Scientist: A tyrosine sits in a loop of this glycosyltransferase target, next to a helix bearing leucines and an isoleucine.

The target sequence is MKYTIFSIDYSRLHYIQKMLPKLEGWEHVRVSTVDGRDIDELREAQAKHPYAVNWDARLGHLGIWYSVLNAIEKAPIVTFEDDALLHEDFQLNFEQRVAELPDDWDFFSLFIPRDSDKMFDERRDGVSRTLTKVYQRYGGVSMMYSENGARKIKALLERDGLTGQYDDTLYMYAKAGELNGYCSKPTWADLVYITGLEKSIVQETDYA

The starting minibinder is MRRFTERERRTVDELEDIRDKAAREIAENGGDNSKDAVLFRVVRNFIDEFKNGEISLEELERFARAVDLLE

How do they meet?

Colleague: All structures and outcomes here are computed, not measured. The binder's second helix lies against that tyrosine, Tyr10, while its third follows the target's Leu13, Ile16, Gln17 and Leu20.

Scientist: How does a candidate with Val38Arg and Glu71Met compare with this parent?

Colleague: It probably matches it. In the second helix, Arg38 trades valine's contacts with target Tyr10 and Ser11 for Asp9. At the binder's tip, Met71 settles against Tyr10 and makes a backbone hydrogen bond to target Arg30, but binder Val42 loses Leu13. Gains and losses may cancel, and the parent stays.

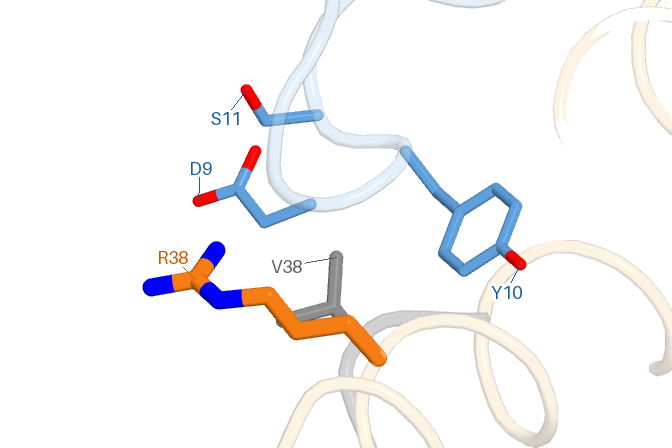
Val38Arg beside target Asp9, Tyr10 and Ser11, with the old side chain gray, the new one orange and target residues blue. Throughout, dashed lines are the polar contacts of just the one model drawn; the discussion ignores those that don't recur across predictions.

Scientist: Is binding gained or reduced with Val42Ile and Phe63Tyr?

Colleague: Neither; it's predicted to be about the same, so neither edit is kept. Position 42 shifts from target Leu13 to Tyr10 and Ser11. In the third helix, Tyr63 keeps Leu13 and also reaches His14 and Gln17, without evident benefit.

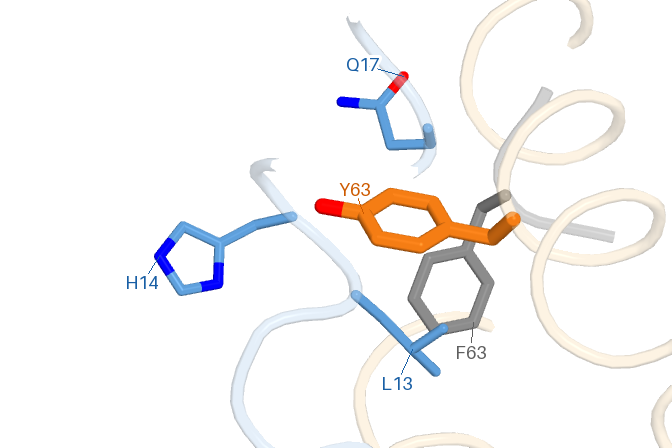
Phe63Tyr with target Leu13, His14 and Gln17.

Scientist: Is the binder improved by Val38Ser and Arg65Ile?

Colleague: It appears not; the prediction hardly moves, and the parent stays. Little Ser38 only grazes the target loop. Ile65 keeps arginine's contact with target Leu20 but gives up its salt bridge to Glu24, suggesting that bridge is dispensable.

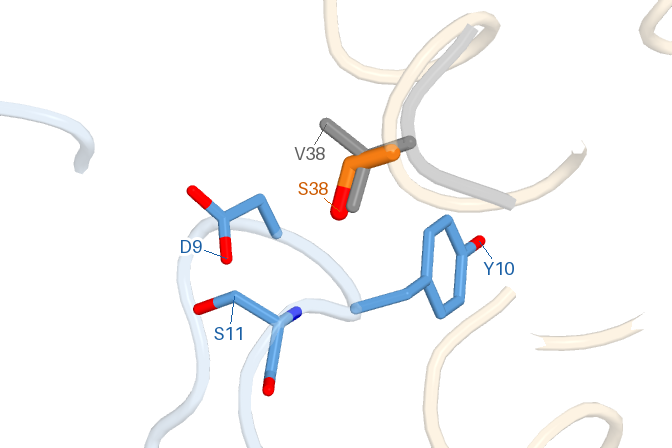
Val38Ser near target Asp9, Tyr10 and Ser11.

Scientist: Do Phe46Leu, Leu69Pro and Leu70Phe make a better or a worse binder?

Colleague: A far worse one, as modelled, with no reliable placement on the target. In the parent, Phe46 just brushes target His14, Leu69 rests against Leu20 and His28, and Leu70 nestles among Ser7, Tyr10, Leu13 and Ile16. Proline could distort the third helix and phenylalanine could crowd that niche, but the effects can't be separated. All are dropped.

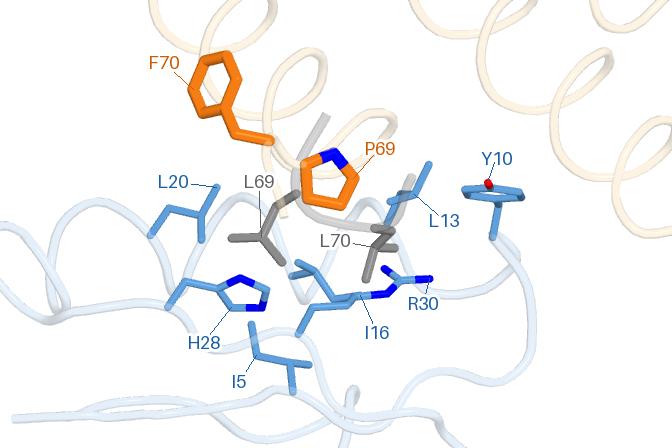
Leu70Phe and Leu69Pro laid onto the parent's pose, with target Tyr10, Leu13, Ile16, Leu20 and His28.

Scientist: Evaluate Val38Leu with Leu69Asp.

Colleague: It probably falls far short of the parent, which stays. No dependable binding arrangement emerges. Position 38 has tolerated quite different side chains, so I suspect Asp69, which would put a charge against the target's greasy Leu20.

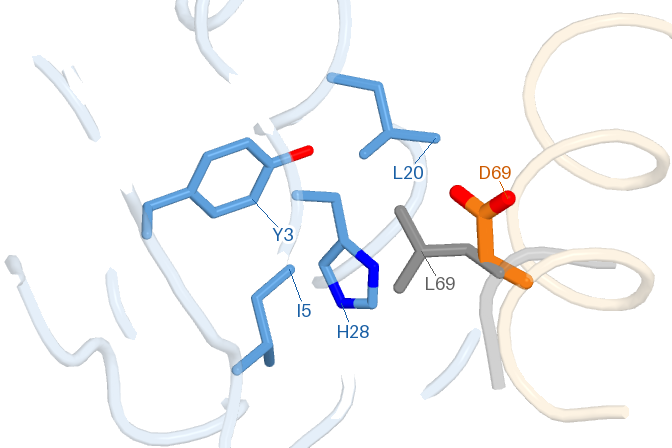
Leu69Asp laid onto the parent's pose, near target Tyr3, Ile5, Leu20 and His28.

Scientist: Do Arg62Tyr and Arg65Glu gain or reduce binding?

Colleague: They bring a large predicted gain, and this becomes the parent. In the third helix, Arg62 hydrogen-bonded to target Gln17 and touched Pro21. Tyr62 instead lies across Leu20, Pro21 and Glu24, hydrogen-bonding to that glutamate. Glu65 keeps Leu20 but swaps the Glu24 salt bridge for a like-charge encounter, so tyrosine seems the likelier contributor. Binder Lys35 also picks up Tyr10.

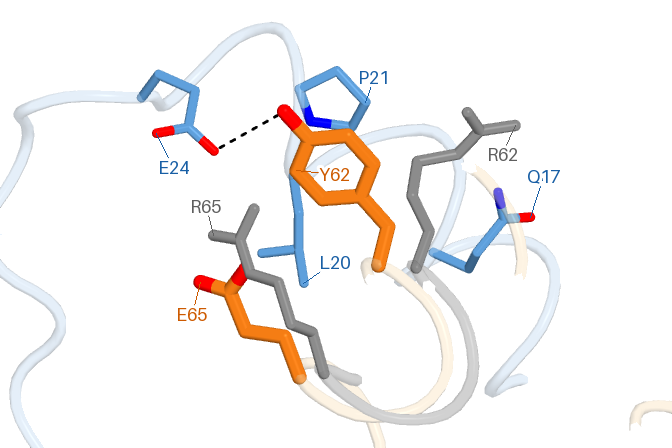
Arg62Tyr and Arg65Glu with target Gln17, Leu20, Pro21 and Glu24.

Scientist: Do Ala66Trp and Glu71Tyr improve it?

Colleague: Apparently not; predicted binding worsens sharply, leaving no trustworthy pose, and both are dropped. Ala66 sits against target Ile16, where tryptophan plausibly has no room. Glu71 only skimmed Tyr10 and Arg30, making its replacement the lesser suspect.

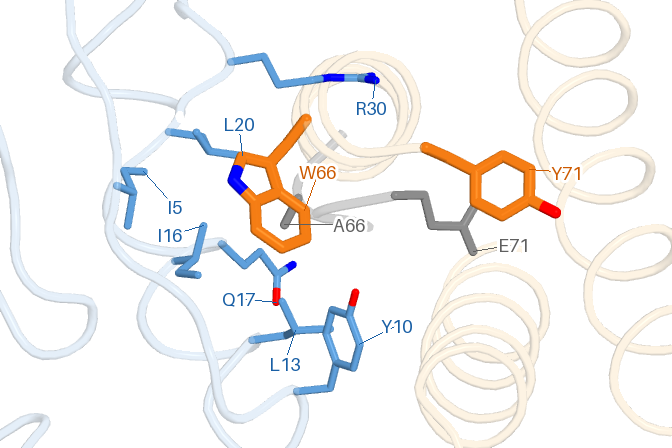
Ala66Trp and Glu71Tyr with target residues including Tyr10, Ile16 and Arg30.

Scientist: Better or worse with Glu59Gln and Tyr62Ser?

Colleague: Much worse, by prediction, so the parent stays. Position 59 grazes target Gln17 either way. Ser62 touches only Gln17, giving up Leu20, Pro21 and the Glu24 hydrogen bond, presumably because it's too short.

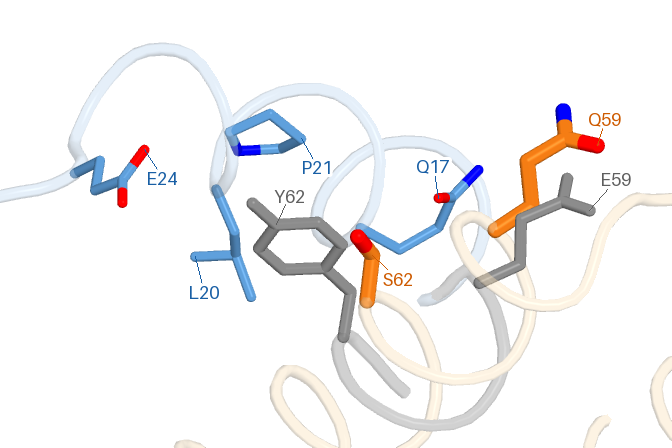
Tyr62Ser and Glu59Gln with target Gln17, Leu20, Pro21 and Glu24.

Scientist: How do Leu39Lys and Tyr62Phe compare with the parent?

Colleague: They probably underperform it and aren't kept. Phe62 covers the same target residues as tyrosine but lacks the hydroxyl that bonds to Glu24. Lys39, in the second helix, still touches Tyr10, while binder Lys35 loses it and Glu71 gains a hydrogen bond to it. The hydroxyl may matter, though the lysine edit could share the blame.

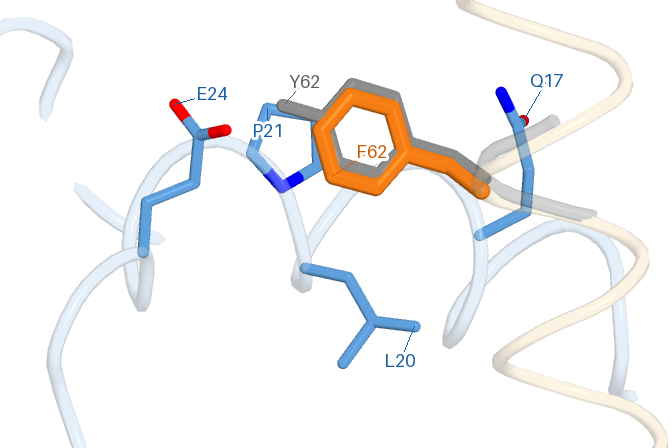
Tyr62Phe beside target Leu20, Pro21 and Glu24.

Scientist: Is binding gained or reduced with Leu39Ile and Tyr62Ile?

Colleague: Greatly reduced, in the model, so the parent stands. Ile39 retains target Tyr10. Ile62 touches Gln17, Leu20 and Pro21 but misses Glu24. Binder Lys35 also loses its hydrogen bond to the Ile8 backbone, and Val67 loses Leu13. Hydrophobicity alone seems insufficient at 62.

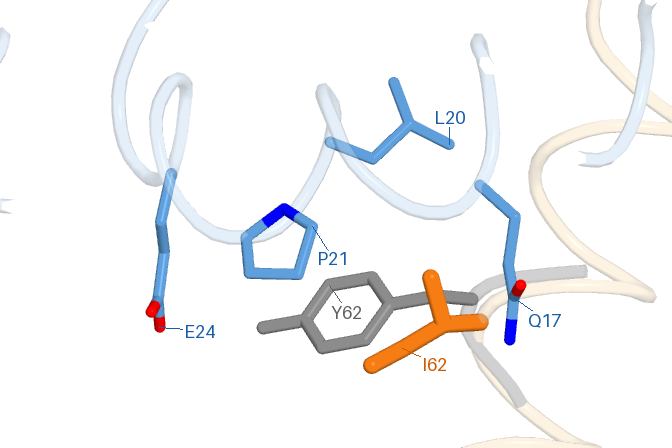
Tyr62Ile with target Gln17, Leu20, Pro21 and Glu24.

Scientist: Is the binder improved by Lys35Arg and Leu69Ile?

Colleague: It appears so in the prediction, and both carry forward. Arg35 keeps lysine's contacts with the target's Ile8 backbone and Tyr10. Ile69 stays against Leu20 and His28 but loses a backbone hydrogen bond to Arg30, while binder Leu70 gains Ile8. These small shifts don't clearly explain the improvement.

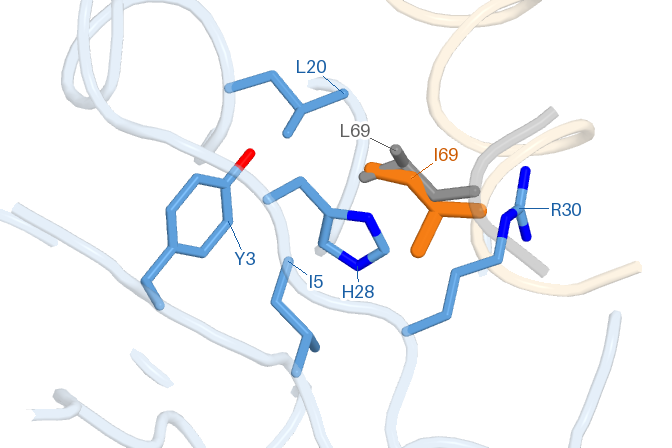
Leu69Ile with target Leu20, His28 and Arg30.

Scientist: Do Asp36Met, Phe46Gln and Glu71Gln make it better or worse?

Colleague: Better, as computed, making this the parent. In the second helix, Asp36 had no lasting target contact, whereas Met36 lies against Tyr10. Gln46 replaces phenylalanine's packing against His14 and Gln17 with a hydrogen bond to Gln17. Position 71 keeps Tyr10, and binder Val42 loses Leu13. Methionine suits an aromatic neighbor and glutamine a polar one, but no edit can claim the credit alone.

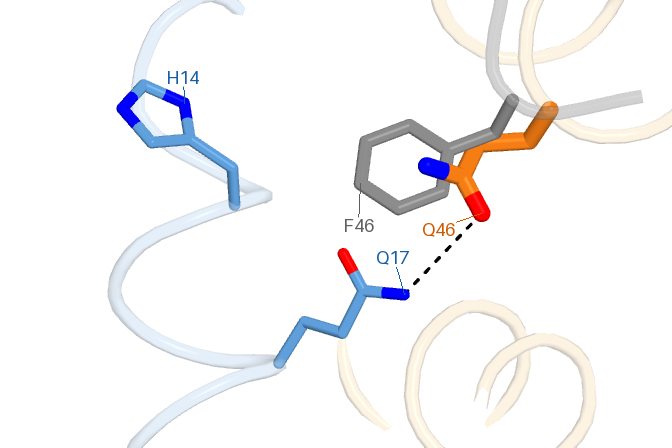
Phe46Gln with target His14 and Gln17.

Scientist: Evaluate Arg3Thr, Asp68Glu and Leu70Val.

Colleague: They probably match the parent, which stays. Binder position 3 remains off the interface. Glu68 keeps the backbone hydrogen bond to target Arg30 but loses the salt bridge. Val70 touches Ser7, Ile8, Tyr10 and Leu13, as leucine did. Binder Ile69 gains Ile5, while Ala66 loses Gln17 and Val67 loses Leu13.

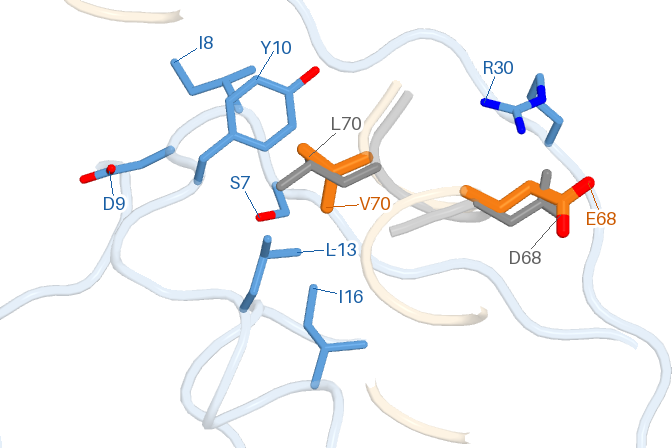
Leu70Val and Asp68Glu with target Ser7, Ile8, Tyr10, Leu13 and Arg30.

Scientist: Is binding gained or reduced with Glu6Ala and Leu70Val?

Colleague: Neither, by prediction, so the parent stays. Binder position 6, in the first helix, makes no lasting target contact, so this nearly isolates Val70. It again keeps leucine's partners, with Ile69 gaining Ile5 and Ala66 losing Gln17. A smaller aliphatic side chain seems sufficient here.

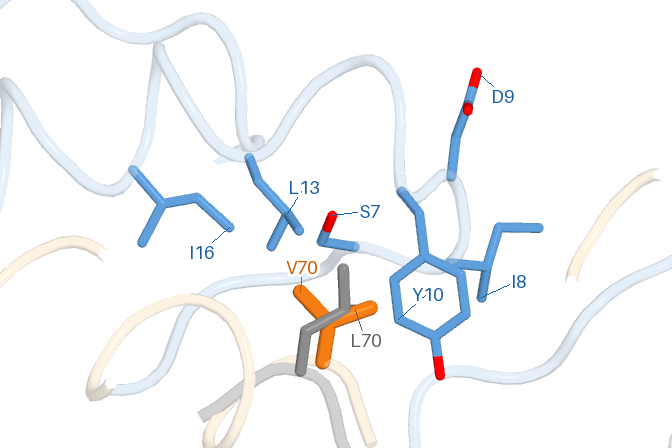
Leu70Val among target Ser7, Ile8, Tyr10 and Leu13.

Scientist: Do Val38Ile and Phe63His improve the binder?

Colleague: It seems not; predicted binding worsens, and both are dropped. Ile38 keeps target Tyr10 and Ser11. His63 hydrogen-bonds to Gln17 but loses Leu13, which both phenylalanine and tyrosine reached. That hydrophobic contact may be worth more than the new bond.

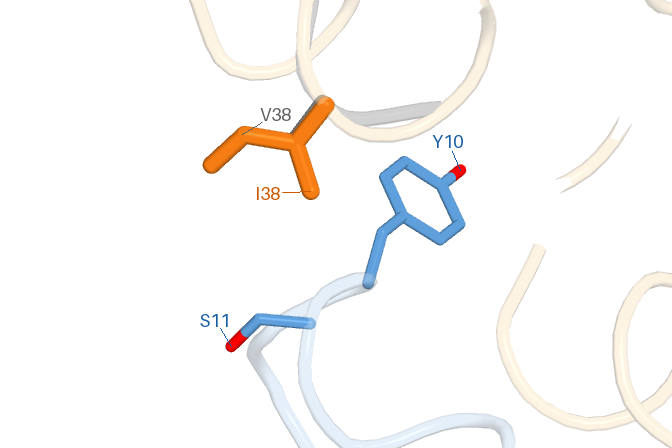
Val38Ile beside target Tyr10 and Ser11.

Scientist: Better or worse with Ala66Gln and Leu70Trp?

Colleague: Far worse, as modelled, with no credible docked arrangement. Ala66 lay against target Ile16 and Gln17, and Leu70 between the Tyr10 loop and Leu13. Both edits add bulk, so crowding is plausible at either position. The parent stays.

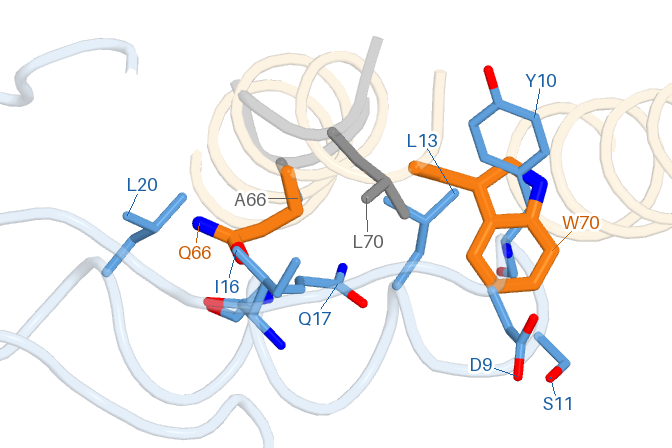
Leu70Trp and Ala66Gln laid onto the parent's pose, with target Tyr10, Leu13, Ile16 and Gln17.

Scientist: Which design comes out best overall?

Colleague: The one carrying Lys35Arg, Asp36Met, Phe46Gln, Arg62Tyr, Arg65Glu, Leu69Ile and Glu71Gln. It's predicted to bind far better than the start, with a confidently modelled interface.

Its sequence is MRRFTERERRTVDELEDIRDKAAREIAENGGDNSRMAVLFRVVRNQIDEFKNGEISLEELEYFAEAVDILQ

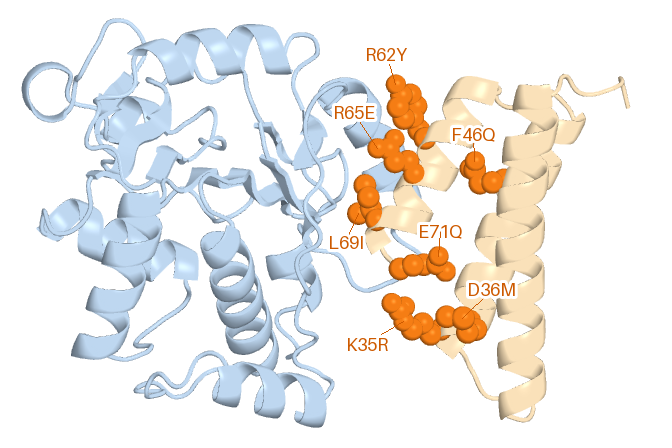
The final complex, with the target pale blue, the binder pale orange and side chains that differ from the start as orange spheres.

Scientist: What does this target want from a binder?

Colleague: The predictions favor tyrosine at binder position 62, covering target Leu20 and Pro21 and hydrogen-bonding to Glu24. They favor phenylalanine or tyrosine at 63 against Leu13, alanine at 66 against Ile16, isoleucine or leucine at 69 against Leu20 and His28, and leucine or valine at 70. In the best design, Arg35, Met36, Val38, Leu39 and Gln71 surround Tyr10, and Gln46 bonds to Gln17. Salt bridges from 65 and 68 look optional.

Most of this rests on combined edits, but the predictions argue against replacing Tyr62, adding bulk at 66 or 70, putting histidine at 63, or putting proline or aspartate at 69.